# Reading a Loop and Two Helices: Designing a Minibinder for a Corrinoid Adenosyltransferase

Let's start with one residue, F111 on the target. It sits in a loop, an aromatic side chain offered to whatever docks there. Around it lie the rest of that loop, from L105 to P114, and a tail segment carrying R178, W179 and K181. Beside them run helices rich in charge: E95, D99, R127, R131, R135, R156, D159 and R166. So the site mixes greasy patches with acids and bases.

The target is a bacterial corrinoid adenosyltransferase, an enzyme that attaches an adenosyl group to vitamin B12-type cofactors.

Target sequence: MPKLYTGAGDRGETSLFGGGTVDKTDPRVEAFGVVDELNSAIGVARSFIEDEESSLLLSTVQNRLFNLGAELATESEKASALPARISAEDVSWIEAKIDSFGSQLPPLKGFIIPGGTRASSLVQLARAICRRAERAVVALKPEVRSSEQLVPYLNRLSDLLFVLARYINFRARQSDERWLKDKPD

The binder is a 91-residue helical minibinder.

Starting binder sequence: MTLEELKEELKKALKELAKEFGDDEDIEEIIEYIDEIEDLEELKELGLFLADNLNVDSSNVGKEGYKKRDKFQKTFYDIVDEIAEELAKES

In the starting model, binder residues I30, L50 and N53 met the target's F111, and F49 met W179. Binder D52 paired with R135, while Y66, R69, D70 and Q73 on helix 4 lay along the charged helices. Every structure here, and every rise or fall in binding, is a computed estimate; none was measured. Each design was compared with the best design so far.

## E32D/N53S/D57P

The first design carried three edits: E32D on helix 2, with N53S and D57P in the loop after helix 3. It was a poorer predicted binder, so the starting design stayed the best so far. Binder E32 had formed a salt bridge with the target's K183, N53 had touched F111 and hydrogen-bonded to R127, and D57 had only grazed the loop at P107 and L108. With the edits, the model settled on no reliable arrangement. Serine is smaller than asparagine and lacks its amide, which may have hurt, but the three edits can't be separated.

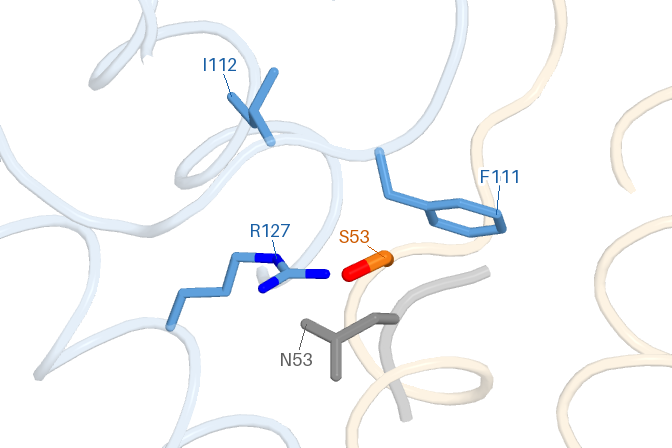
Close-up of the binder edit N53S, with the old side chain in gray, the new one in orange, and the target's F111, I112 and R127 in blue. The close-ups each come from a single predicted structure, whose polar contacts are dashed; the text goes by what most predictions agree on, which may be fewer bonds.

## Y66W

Next came Y66W, on helix 4. Computed binding was essentially unchanged, and the edit was not carried forward. Binder Y66 had rested against the target's E95, I98 and R156; W66 kept all three and added D159. That is one large aromatic replacing another, and neither offers a charge to the acids nearby, which may be why little changed.

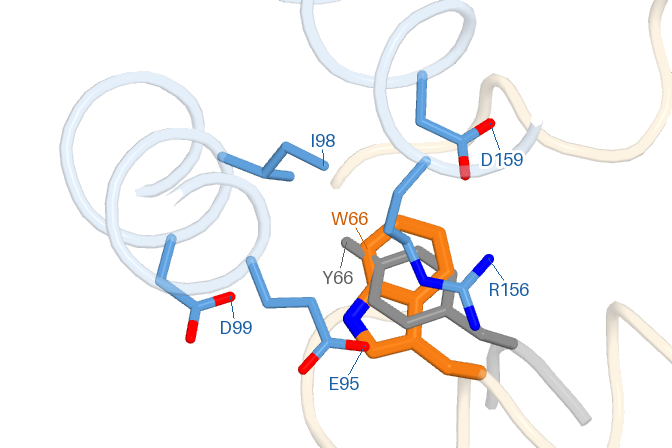
Close-up of the binder edit Y66W beside the target's E95, I98, D99, R156 and D159.

## N53L

This design changed only the loop residue N53, to leucine. The edit was predicted to diminish binding, and the starting design remained the best so far. Binder N53 had both touched the target's F111 and hydrogen-bonded to R127. Leucine is of similar size but has no polar group to offer R127, a likely cost. The complex could no longer be placed with confidence, so the new contacts can't be read.

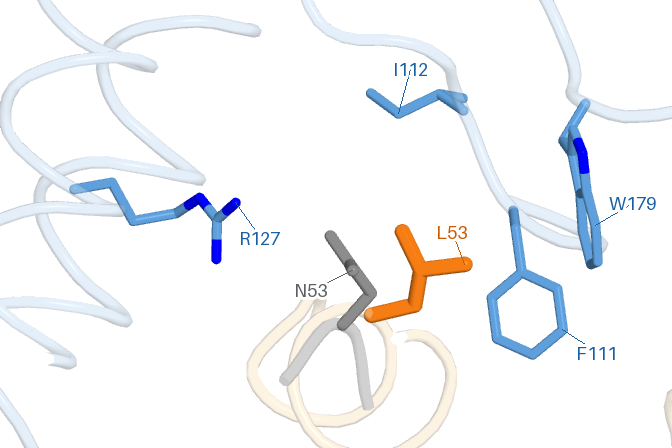
Close-up of the binder edit N53L beside the target's F111, I112, R127 and W179.

## E25R/L46E/R69K

Three edits again: E25R on helix 2, L46E on helix 3 and R69K on helix 4. Together they left predicted binding about level, and none was kept. Position 25 had no steady contact before or after. Binder E46 gained a salt bridge with the target's K181, and K69 kept R69's salt bridge with D159 and its hydrogen bond to N155. Elsewhere, though, N53 lost its hydrogen bond to R127 and Q73 lost its own to R131. Gains and losses may have offset one another.

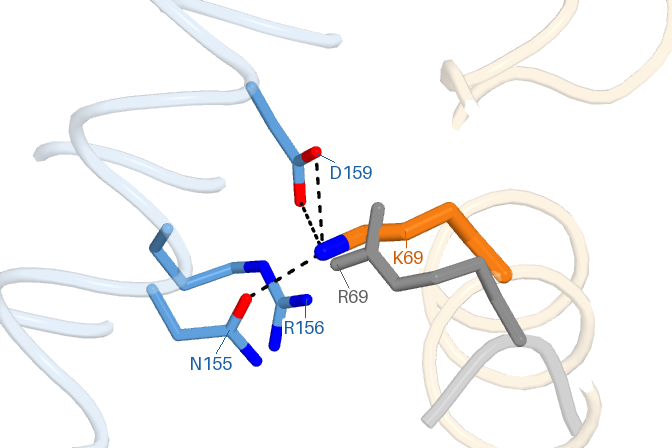
Close-up of the binder edit R69K beside the target's N155, R156 and D159.

## D26Q

Here the edit was D26Q, on helix 2. It made a better predicted binder and became the best design so far. Binder D26 had touched the target's G110, hydrogen-bonded to the backbone of F111 and formed a salt bridge with R178. Q26 gave up that salt bridge, but it packed against both G110 and F111 and hydrogen-bonded to the backbones of F111 and W179. The longer, uncharged amide probably repaid the lost charge pair by reaching both segments.

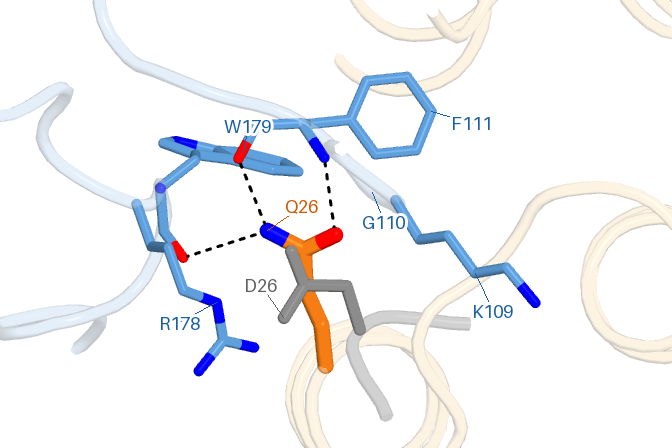
Close-up of the binder edit D26Q beside the target's K109, G110, F111, R178 and W179.

## Q26N

The same position changed again, this time Q26N. Computed binding went down, so Q26 stayed. Binder N26 still touched the target's G110 and hydrogen-bonded to the backbone of F111, but it lost the packing on F111 and the link to the backbone of W179. The amide was the same and the side chain one carbon shorter, so reach is the likely difference.

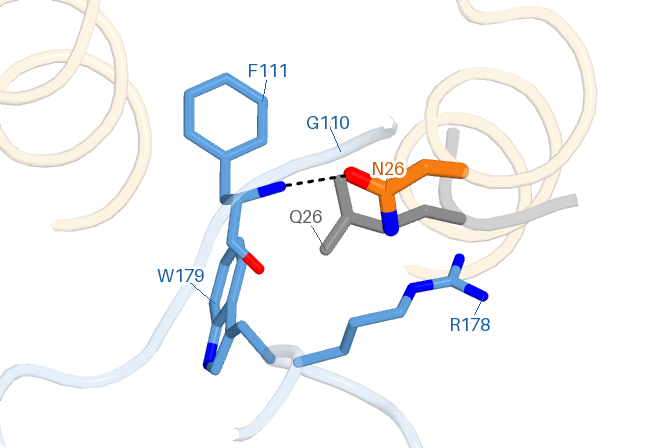
Close-up of the binder edit Q26N beside the target's G110, F111, R178 and W179.

## L46W/N55D/R69W

This design joined L46W on helix 3, N55D in the following loop and R69W on helix 4. It was a far poorer predicted binder, and the best design so far held its place. Binder L46 had packed on the target's W179, N55 on F162, and R69 had paired with D159. No dependable pose came back. Tryptophan at 69 has no positive charge for D159, a plausible part of the loss, though any of the three edits could be to blame.

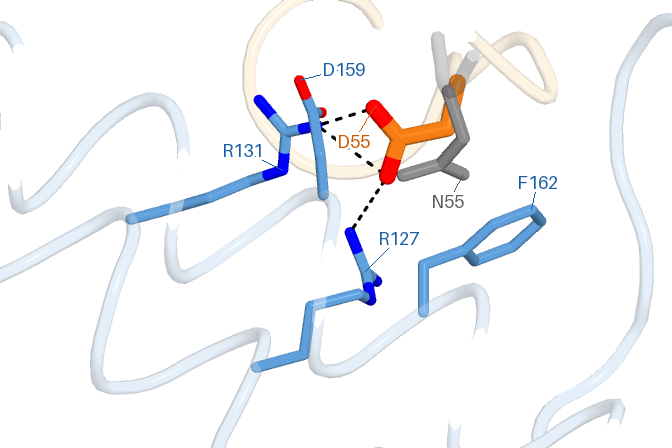
Close-up of the binder edit N55D beside the target's R127, R131, D159 and F162.

## N53D

Back to the loop, with N53D alone. This was a poorer predicted binder and was dropped. On charge alone one might expect aspartate to suit the target's R127, which N53 had met through a hydrogen bond while also touching F111. Yet the model lost its confident placement. Aspartate is nearly asparagine's size, so the swap of a neutral amide for a negative charge is the likely problem; the contacts don't show how.

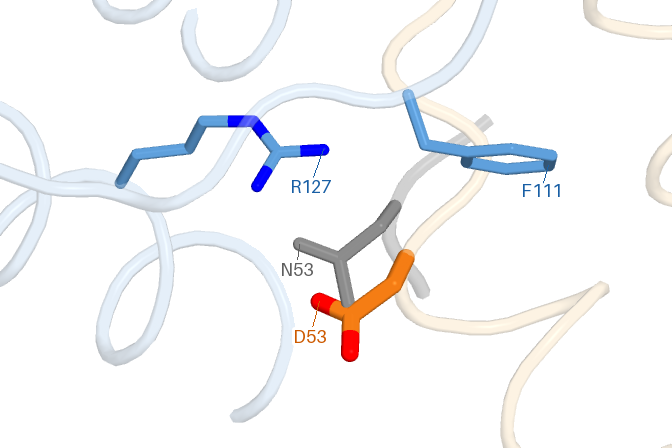
Close-up of the binder edit N53D beside the target's F111 and R127.

## F21P

The next edit, F21P, fell at the end of helix 1. It was predicted to diminish binding, and F21 was retained. Binder F21 had only brushed the target's K109, and P21 brushed P107 and K109. The backbones of binder residues A18, E20 and G22 even gained hydrogen bonds to K109, while R69 lost its hydrogen bond to N155. This tally doesn't explain the drop. Proline often disturbs a helix, so a strained binder is possible.

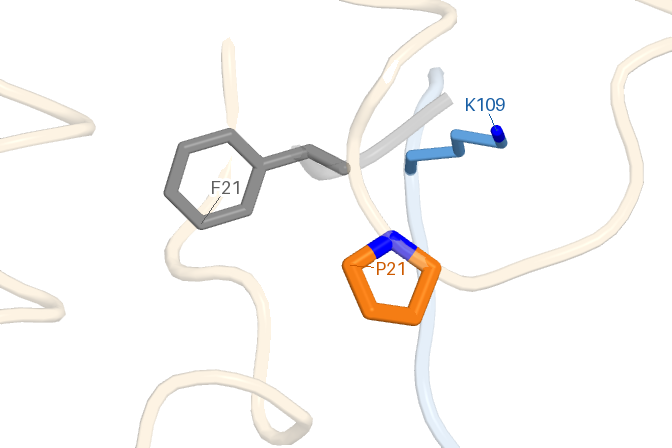
Close-up of the binder edit F21P, with the old binder laid onto the new pose, beside the target's K109.

## N55K

Then came N55K, a single edit in the loop after helix 3. Computed binding went down, leaving the best design so far unchanged. Binder N55 had packed on the target's F162. Lysine is longer and positively charged, probably a poor exchange for a compact side chain against an aromatic ring. The model gave no reliable view of where K55 went.

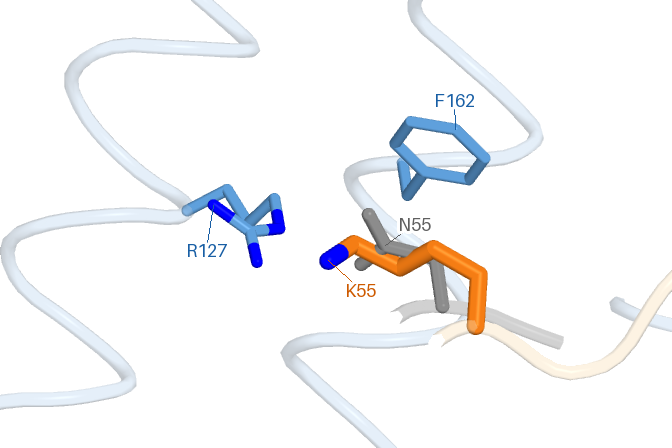
Close-up of the binder edit N55K beside the target's R127 and F162.

## F49I/D52Q/N53I

Two helix 3 edits, F49I and D52Q, were joined by N53I in the loop. Predicted binding fell sharply, and nothing was carried forward. Binder F49 had packed on the target's W179, D52 had formed salt bridges with R131 and R135, and N53 had met F111 and R127. The new pose was unreliable. Glutamine has no charge with which to pair with those arginines, a likely contributor, but the shares can't be divided.

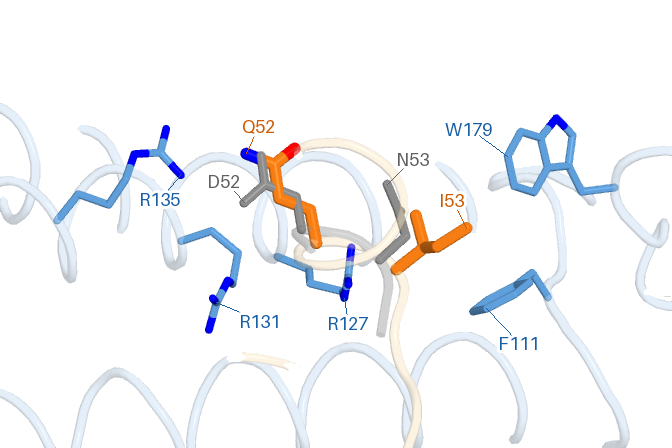
Close-up of the binder edits D52Q and N53I beside the target's F111, R127, R131, R135 and W179.

## N53Q

Now N53Q, which kept the amide and lengthened the side chain. It was a poorer predicted binder, so N53 remained. Binder Q53 still packed on the target's F111 but lost the hydrogen bond to R127; farther away, D70 lost its hydrogen bond to N155. The extra length probably put the amide in the wrong place for R127.

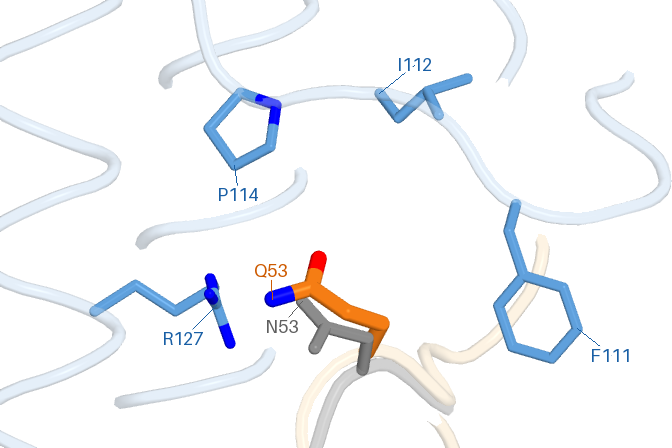
Close-up of the binder edit N53Q beside the target's F111, I112, P114 and R127.

## Y66R

Helix 4 came up again with Y66R. This edit was predicted to boost binding, and it became the best design so far, on top of Q26. Binder Y66 had packed on the target's E95, I98 and R156. R66 let go of I98 but formed salt bridges with E95 and D99, despite lying near the like-charged R156. Its positive charge probably suits those two acids. Nearby, N55 gained a hydrogen bond to the backbone of L108 and V56 packed on F162 and V163, while N53 lost its packing on F111.

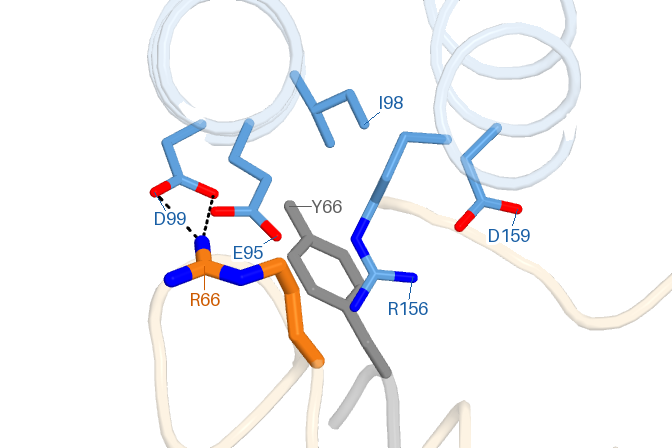
Close-up of the binder edit Y66R beside the target's E95, I98, D99, R156 and D159.

## G22S/F49L/L50R

This design combined G22S, just after helix 1, with F49L and L50R on helix 3. It was a far poorer predicted binder and was set aside. Binder G22 had barely met the target's K109, but F49 had packed on F111 and W179, and L50 on F111. No trustworthy pose emerged. Placing a charged arginine where leucine had met an aromatic ring is a likely cost, though the edits came together.

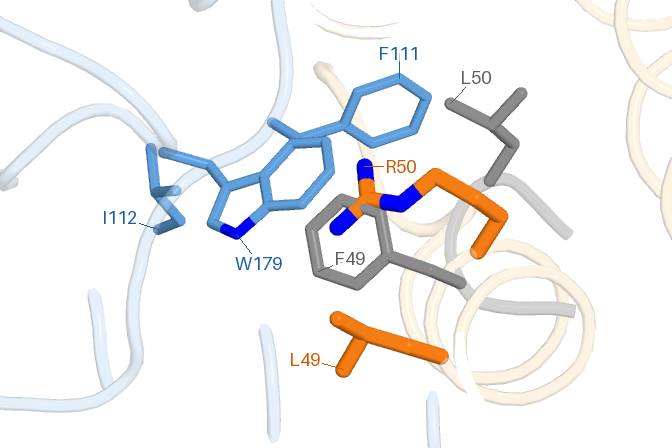
Close-up of the binder edits F49L and L50R beside the target's F111, I112 and W179.

## I27V/N55E/G62K

Next were I27V on helix 2, N55E in the loop and G62K just before helix 4. Computed binding dropped steeply, and the best design so far stood. Binder I27 had barely touched the target's F111. N55 had hydrogen-bonded to R166 and to the backbone of L108, and the backbone of G62 had hydrogen-bonded to D99. The model again lost a confident arrangement. Replacing tiny glycine with bulky lysine may have disturbed that close approach, but no single edit can be blamed.

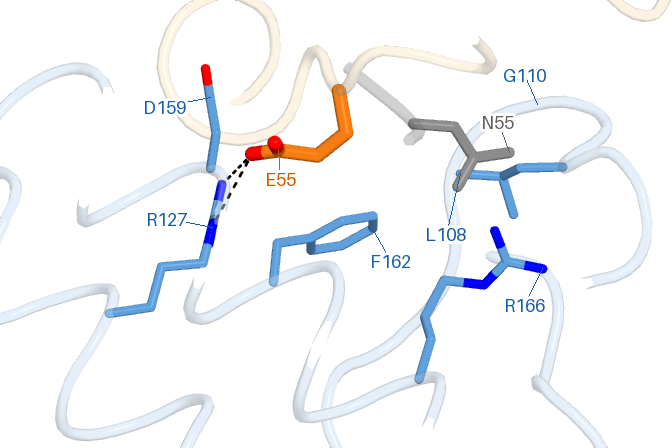
Close-up of the binder edit N55E beside the target's L108, G110, R127, D159, F162 and R166.

## N55P/S59F/R69K

Three edits shared this design: N55P and S59F in the loop, and R69K on helix 4. Together they made a better predicted binder, and all three were carried forward. Binder P55 gave up N55's hydrogen bonds to the target but packed on L108, G110, F111 and F162. K69 kept the salt bridge with D159 and hydrogen-bonded to N155. F59 had no steady target contact, whereas S59 had touched P107. Proline's compact, nonpolar surface probably suits that greasy patch, but the gain belongs to the set.

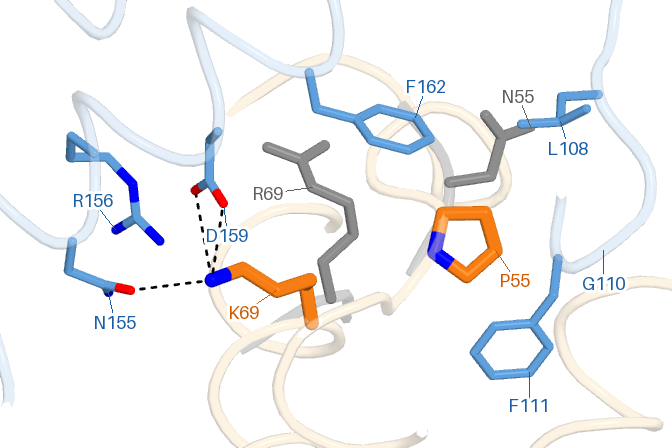
Close-up of the binder edits N55P and R69K beside the target's L108, G110, F111, N155, R156, D159 and F162.

## I30R

On helix 2, the edit was I30R. Predicted binding stayed about the same, so I30 was kept. Binder I30 had packed on the target's F111 and W179; R30 held on to W179, gained K181 and lost F111. Q26 also lost its contact with R178. Arginine's long chain can still lie against tryptophan, but its charge gains nothing beside a lysine, which may be why the exchange came out even.

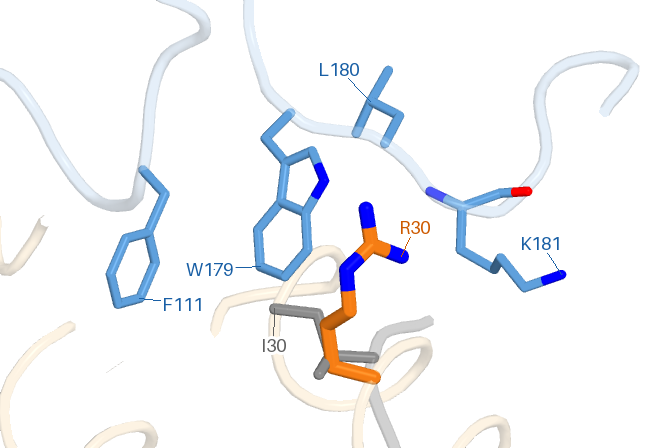
Close-up of the binder edit I30R beside the target's F111, W179, L180 and K181.

## The best design overall

The best design overall carries D26Q, Y66R, N55P, S59F and R69K, and is a far better predicted binder than the starting design.

Final binder sequence: MTLEELKEELKKALKELAKEFGDDEQIEEIIEYIDEIEDLEELKELGLFLADNLPVDSFNVGKEGRKKKDKFQKTFYDIVDEIAEELAKES

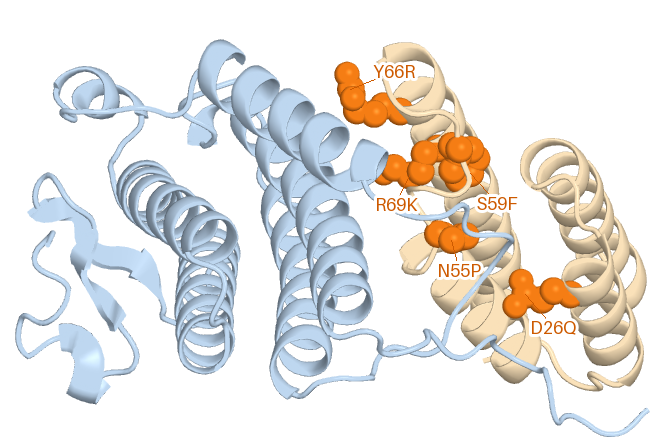
The whole final complex, with the target in pale blue, the binder in pale orange, and the side chains that differ from the start as orange spheres.

## What this target wants from a binder

Around the target's F111 and W179, the predictions favor nonpolar side chains on the binder: F21, I30, L50, L54 and P55 near F111, and L46 and F49 near W179. The demand is not equally strict everywhere, since arginine at 30 was tolerated. Changes at 49 and 50 appeared only in designs that fell sharply, always with other edits, so keeping F49 and L50 is the cautious choice.

Position 26 favors glutamine, an uncharged amide long enough to reach the backbones of both F111 and W179. Aspartate and asparagine, both shorter, did less well.

Position 53 favors asparagine. Leucine, aspartate and glutamine each lowered predicted binding on their own, and serine and isoleucine did so in company. Neither a negative charge nor extra length replaced it. At 55, lysine alone was harmful, and aspartate and glutamate appeared only in failing groups; proline came with a gain, though not alone.

Along the charged helices, match charge with charge. Arginine at 66 suits the target's E95 and D99 better than tyrosine or tryptophan did. A positive residue at 69 suits D159, with lysine and arginine both workable. An acid at 52 faces R131 and R135, and D70 pairs with R156, although position 70 was never varied.

What to avoid, then, is a charge set against the aromatic patch without a partner, a side chain too short to reach at 26, and the loss of acids or bases that already have partners. These are the leanings of a model, and only experiment can show whether any of these designs binds.